# Side-chain swaps in a nanobody against a PadR family regulator

The nanobody covered a surface where a loop runs between two helices and beside a pair of strands, mixing nonpolar side chains with exposed arginines and glutamates. This surface belongs to a PadR family transcriptional regulator from Actinomycetes. Every structure here was predicted, and every binding outcome was inferred from those models without any measurement.

Target sequence: MGKLLTEMLKGTLEGIVLAILSGRPAYGYEITAWLRDQGFSDIAEGTVYALLVRIERRGLVDVEKVPSEKGPPRKVYSLNAQGREYLEEFWRTWSFLAERLEQLREEGK

Starting binder: QLQLVESGGGLVQAGGSMRLSCAASRNIIDILMGWHRQAPGKQRELVAQILEKATYYADSVKGRFTISRDNTKNTVYLQMNSLKVEDTAVYYCAAQENFSKTPYWGQGTQVTVSS

Structure prediction before any mutation:
């Protein structure tokens, strides 16, 4: 069960994170908490942070550093125009895959 | 636990401007603050949100509305420019502490845009 979800997430987690950010700006820890609350409980916090670093480097998000009284500065992420364009492509690709998988399931009963 | 009080609504002519204010009963740092609106017979819709300096706007208001906050006054603002008749609605302030909690809502303030 968890192994199959992990394999499917390798190709989709980036899109999921971008989709979260398309609805509102968020701190990194909020994204991790949301994912765990939605049933992605095996996702390590470090995995989400590494993904966010990659998304930032690719220019898909804007980042605001917020001072913290006790600890390192926190980052607020928001989806930018390039990120929205990428997310649209992700949804198109997901729709294609979902449709093909549903056809296969229908044929096999 | 968190009370929100909107003010600044009223009647304005199309093309005009108006600023709404939302005073919170406590510190709003790290809280997602936002404005929603509900026109008669329609569902409540998101207008704008702010977390620190990061903002989000609905497509229908982009370029015309600006959300901002003053943490020292625990207040969030919605500057509305180039108002249209279709902006007529009750505007509600919302505060959400995190994804898993139900938002706190204000009582709403009426904005009426006349032609």
């Amino acid at each position: 069960m968890g192994k199959l979800l992990t394999e499917m997430l390798k190709g989709t987690l980036e899109g999921i994170v971008l989709a979260i950010l398309s609805g509102r700006p968020a701190y990194g820890y909020e994204i991790t908490a949301w994912l765990r609350d939605q049933g992605f409980s095996d996702i390590a916090e470090g995995t989400v942070y590494a993904l966010l670093v990659r998304i930032e480097r690719r220019g898909l998000v804007d980042v605001e550093k917020v001072p913290s009284e006790k600890g390192p500065p926190r980052k607020v992420y928001s989806l930018n125009a390039q990120g929205r364009e990428y997310l649209e492509e992700f949804w198109r690709t997901w729709s294609f895959l979902a449709e093909r998988l549903e056809q296969l399931r229908e044929e096999g009963k | 636990q968190l009370q929100l009080v909107e003010s600044g609504g009223g009647l304005v002519q199309a093309g005009g401007s108006m600023r709404l204010s939302c005073a919170a009963s406590r510190n709003i740092i790290d809280i997602l603050m936002g404005w929603h609106r509900q026109a008669p017979g329609k569902q409540r819709e998101l207008v704008a949100q702010i977390l620190e300096k990061a903002t989000y706007y609905a497509d229908s208001v982009k370029g015309r509305f600006t959300i901002s906050r003053d943490n020292t006054k625990n207040t969030v603002y919605l500057q509305m420019n180039s108002l249209k008749v279709e902006d007529t609605a009750v505007y509600y302030c919302a505060a959400q502490e995190n994804f898993s909690k139900t938002p706190y809502w204000g009582q709403g303030t009426q904005v009426t845009v006349s032609s």

Numbering runs sequentially along each chain, without an antibody scheme. Swaps always refer to the binder, and each variant was built on the best design so far.

## D30E + Q49K + E52P

D30E + Q49K + E52P was predicted to bind worse than the start and was dropped. Binder D30 had formed a salt bridge with target R74 and, like binder E52, a hydrogen bond with target Y27. The variant could not be placed reliably. Proline may have distorted CDR2, but no swap was isolated.

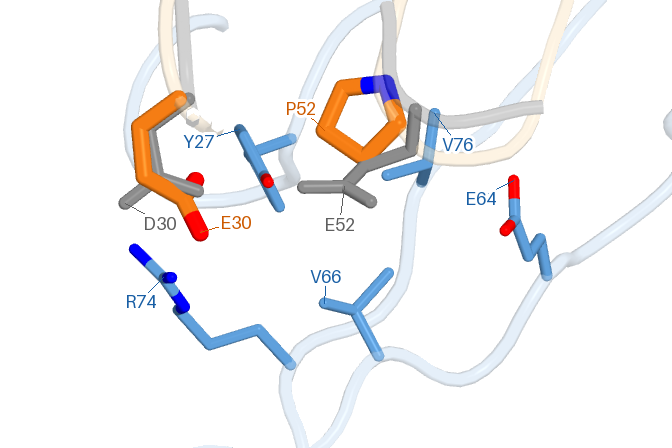
E52P and D30E overlaid on the earlier pose near target Y27, V66 and R74, with old side chains gray, new ones orange and target residues blue. Each close-up shows one of several predicted models, with close polar atoms joined by dashes; the text follows the consensus of the predictions, so the two can differ.

## K53N + Y56F

K53N + Y56F was predicted to diminish binding, so the start was retained. Binder K53 had rested against target E64, while binder Y56 grazed target S22, P25 and R84. With no dependable model of the new complex, the cause remained unclear.

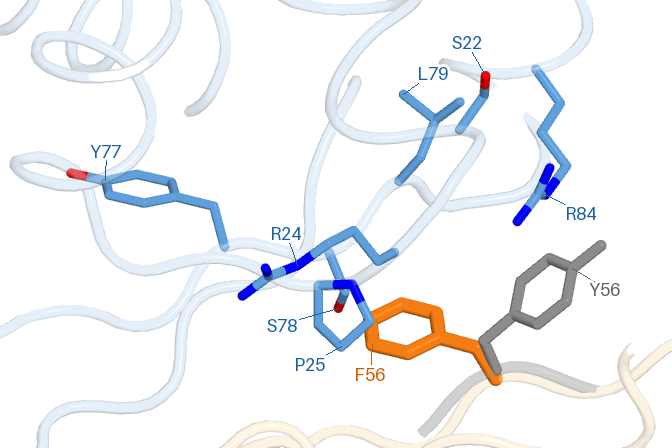
Y56F overlaid on the earlier pose near target S22, P25 and R84.

## Q49N + Y56D + F99Y

With Q49N + Y56D + F99Y, the modelled interaction got stronger, and all three swaps were carried forward. Binder D56 formed a salt bridge with target R84, and binder Y99 hydrogen-bonded to the backbone of target I20. Binder N49 stayed at the fringe. The new polar contacts may have outweighed losses elsewhere, including binder E52's hydrogen bond to target Y27.

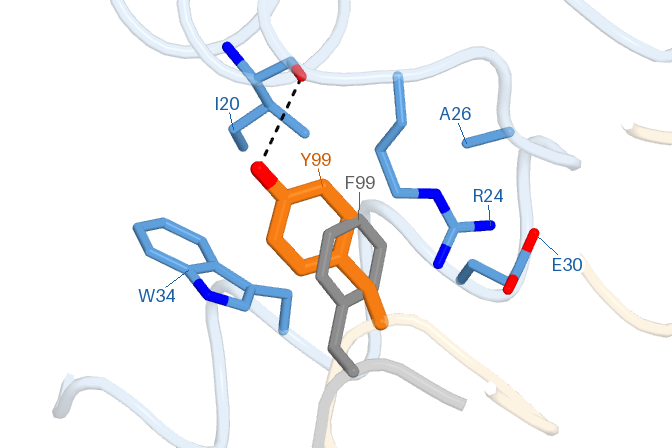
F99Y among target I20, R24, E30 and W34.

## L51I + D56S

L51I + D56S was predicted to be harmful and was set aside. Binder L51 had nestled against target P25, A26, Y27 and V76. Isoleucine branches nearer the backbone and might fit poorly there, while serine cannot form the salt bridge to target R84. The variant's placement was too uncertain to check either idea.

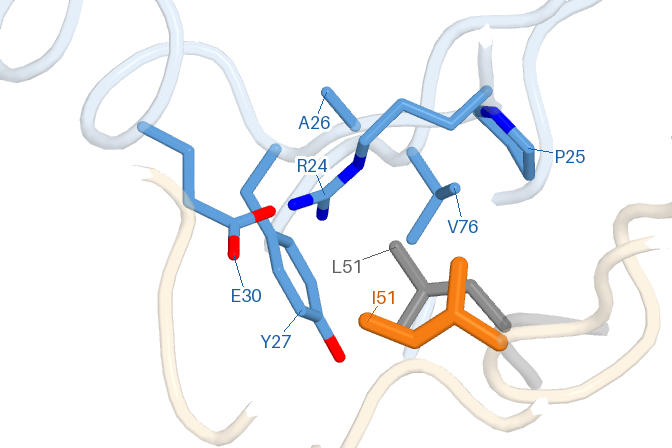
L51I beside target P25, A26, Y27 and V76.

## L51F

L51F alone was predicted to bind far worse, so leucine stayed. No trustworthy binding arrangement emerged, but a rigid ring was plausibly too bulky for the space leucine filled between the target's loop and V76.

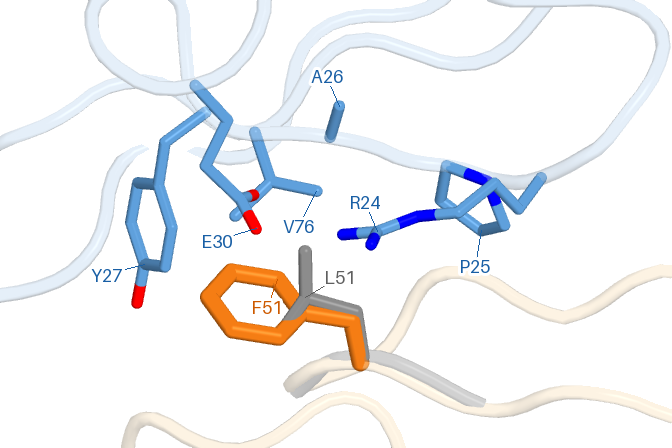
L51F overlaid on the earlier pose near target P25, Y27 and V76.

## L32E + E97Y + Y99M

L32E + E97Y + Y99M made the modelled interaction much weaker and was discarded. Binder L32 had leaned on target R24, and binder Y99 on target I20, R24 and W34. Glutamate near an arginine might look attractive, but the variant had no reliable pose to show a pairing or explain the decline.

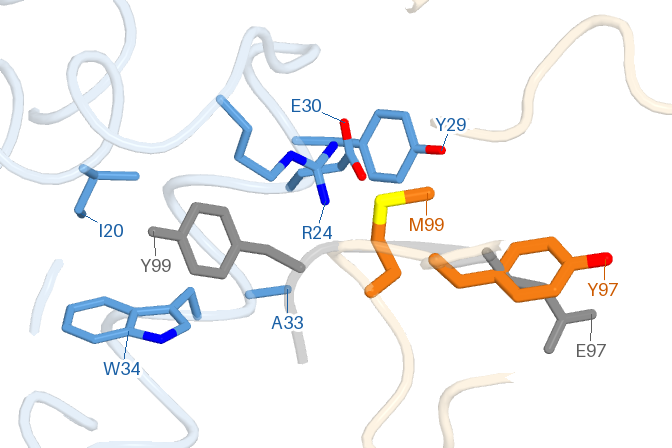
Y99M and E97Y overlaid on the earlier pose near target I20, E30 and W34.

## L32F + Q96V

L32F + Q96V was predicted to diminish binding sharply and was not kept. Both original residues had engaged target R24, leucine by packing and glutamine by a hydrogen bond. Valine's side chain cannot make that bond, and phenylalanine may have crowded the arginine, although the new contacts could not be established.

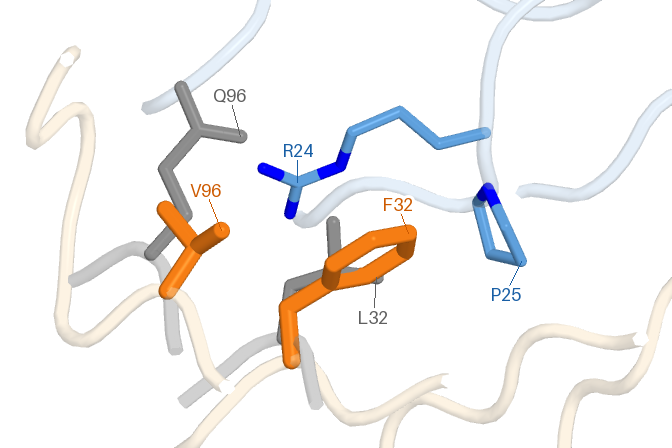
L32F and Q96V beside target R24 and P25.

## Y99L

Y99L was predicted to boost binding greatly, giving a new best design so far. Leucine gave up the hydrogen bond to target I20, kept the packing against target I20, R24 and W34, and extended it to A26, E30 and I31. Its compact, branched shape probably suited this recess better than a flat ring. Elsewhere, binder N49 gained a hydrogen bond to the backbone of target G23, and binder E52 regained its bond to target Y27.

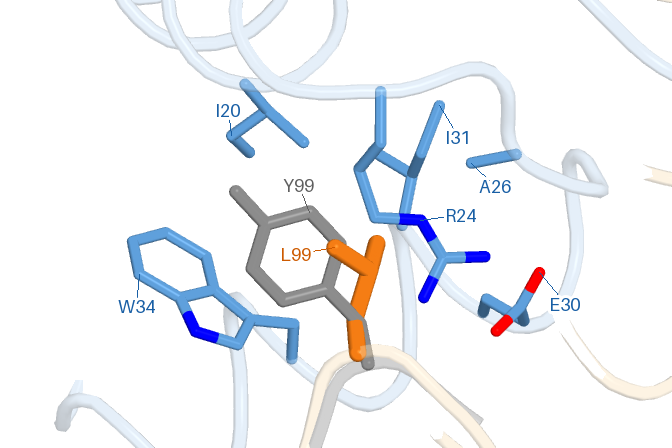
Y99L among target I20, A26, I31 and W34.

## N49Q

N49Q was predicted to be harmless but brought no clear gain, so asparagine remained. Glutamine preserved the hydrogen bond to the backbone of target G23 and added packing against target R24 and P25. Either amide apparently served.

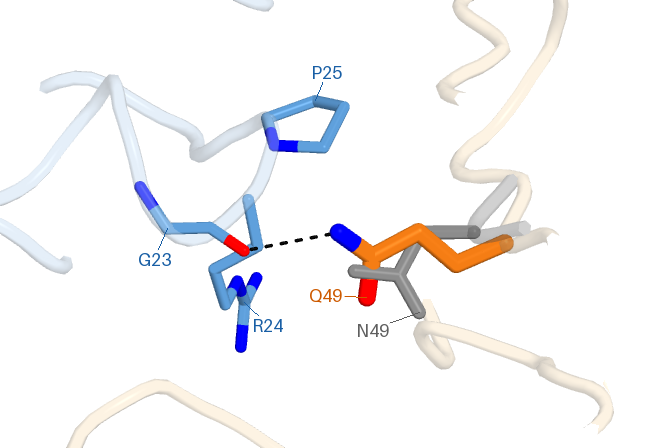
N49Q beside target G23, R24 and P25.

## D30E + L99F

D30E + L99F weakened the modelled interaction and was dropped. Binder E30 kept the salt bridge to target R74 but lacked aspartate's hydrogen bond to target Y27. Binder F99 lost leucine's contact with target I31, and the hydrogen bonds from binder N49 and Q96 disappeared. Either larger side chain could have disturbed the fit.

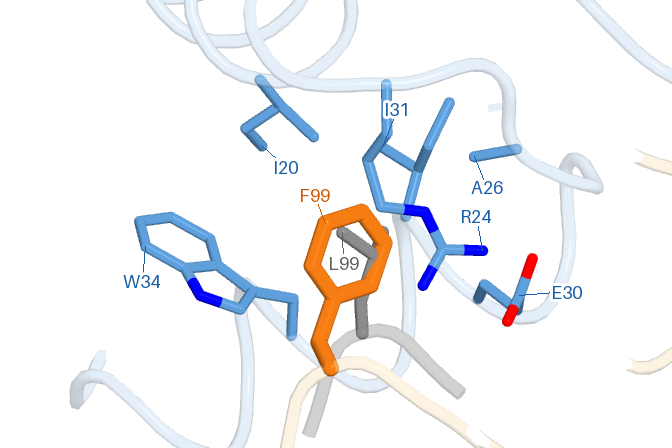
L99F among target I20, I31 and W34.

## E52V + K53R + L99Q

E52V + K53R + L99Q was predicted to be very harmful and went no further. Binder R53 gained a salt bridge with target E64, but binder V52 could not hydrogen-bond to target Y27, and binder Q99 packed only against target W34. A polar amide probably suited the nonpolar recess poorly, though its effect was not isolated.

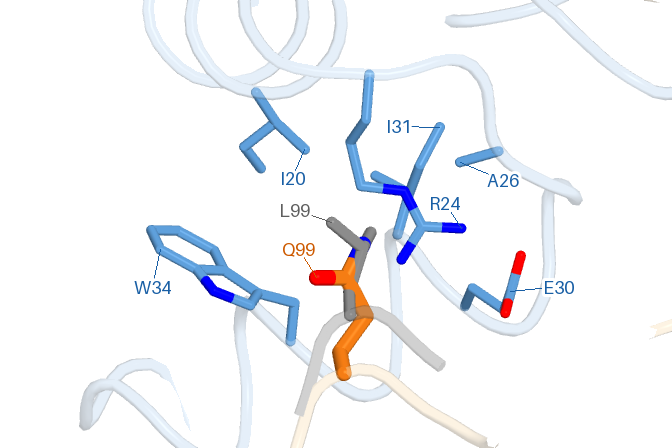
L99Q with target I20, R24, I31 and W34.

## E52G + K53R + L99F

E52G + K53R + L99F was predicted to bind much worse and was rejected. The salt bridge to target E64 appeared again, but glycine surrendered the hydrogen bond to target Y27 and the packing against V66 and V76. Binder F99 again missed target I31. These losses presumably outweighed any benefit from the charge pair.

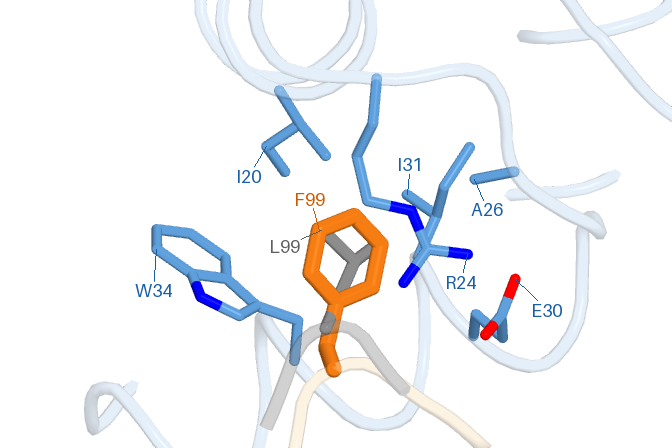
L99F with target A26, E30, I31 and W34.

## D56Q + S100G

D56Q + S100G was predicted to be helpful, and both swaps were carried forward. Binder Q56 exchanged the salt bridge with target R84 for a hydrogen bond to the backbone of target S22. Binder G100 lost serine's hydrogen bond to target D37 and only brushed target W34, while binder E52 gained packing against target Y27. The contacts alone did not explain the gain; glycine may have let CDR3 settle more comfortably.

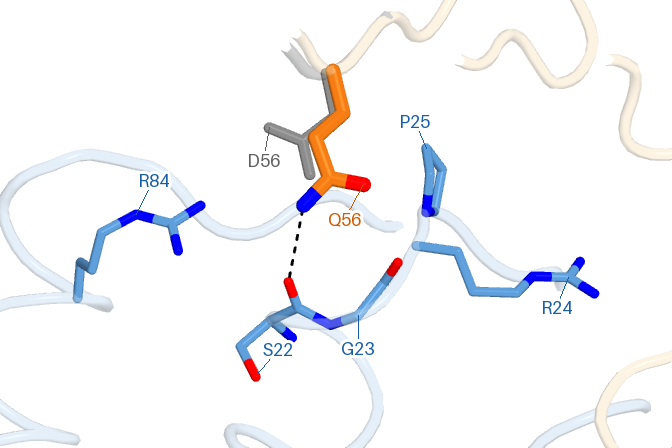
D56Q near target S22 and R84.

## D30N + E52L + N98D

After D30N + E52L + N98D, the modelled interaction became far weaker, and none was kept. Neutral binder N30 retained the hydrogen bond to target Y27 but lost the salt bridge to target R74. Binder L52 preserved packing without glutamate's hydrogen bond, and binder D98 put a negative charge near target E30. Each change could have contributed.

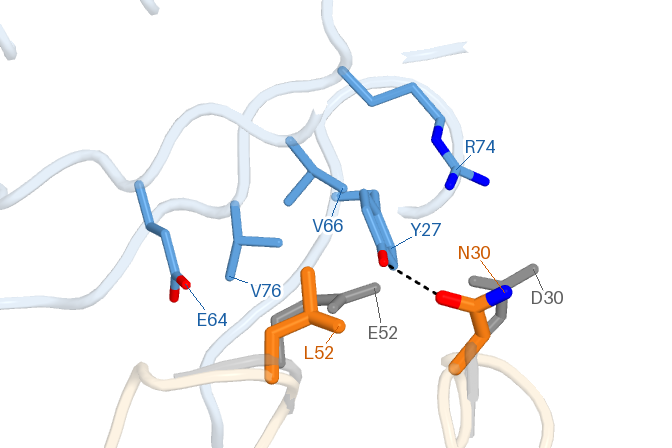
E52L and D30N near target Y27, V66, R74 and V76.

## L32T

L32T was predicted to diminish binding, so leucine was retained. Threonine still touched target R24 and even added a hydrogen bond to it, while binder E52 lost its packing against target Y27. A new hydrogen bond must compete with water, and this one may not have repaid the loss of nonpolar surface.

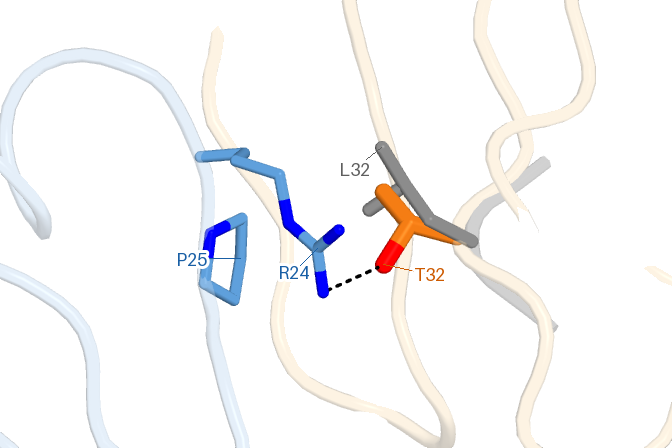
L32T beside target R24 and P25.

## L32Y + L51V + A54V

L32Y + L51V + A54V was predicted to bind far worse and was discarded. Binder Y32 still lay against target R24, but the shorter binder V51 no longer reached target A26. Binder V54 added packing yet lost alanine's backbone hydrogen bond to target E64, and binder E52 let go of target Y27, suggesting that CDR2 had shifted.

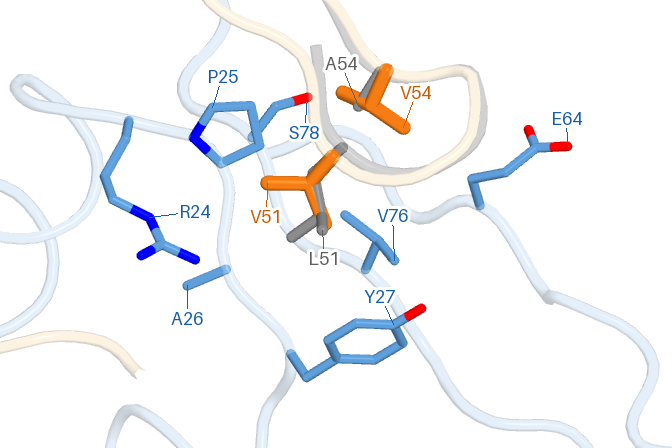
L51V and A54V near target P25, A26, Y27, E64 and V76.

## The overall best: Q49N + Y56Q + F99L + S100G

The best design was predicted to bind far better than the start, and its interface was modelled with confidence.

Final binder: QLQLVESGGGLVQAGGSMRLSCAASRNIIDILMGWHRQAPGKQRELVANILEKATQYADSVKGRFTISRDNTKNTVYLQMNSLKVEDTAVYYCAAQENLGKTPYWGQGTQVTVSS

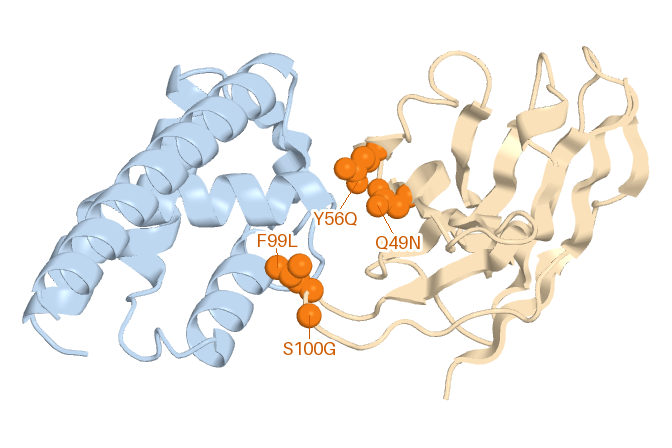
The whole final complex, with the target pale blue, the binder pale orange and side chains that differ from the start as orange spheres.

## What this target wants from a binder

The predictions favored leucine at three binder positions, each supported by a single swap: 99 against target I20, I31 and W34, 51 between the target's loop and V76, and 32 against target R24.

Around these, they favored binder D30 paired with target R74, binder E52 bonded to target Y27, and binder Q96 bonded to target R24, although that evidence came from combined swaps. Amides at binder 49 and 56 reached the target's backbone, with Q56 favored alongside G100.

The predictions argued against aromatic rings in place of those leucines, against removing the acids at binder 30 and 52, and possibly against an acid near target E30. An added hydrogen bond or salt bridge did not ensure stronger predicted binding when other contacts were lost.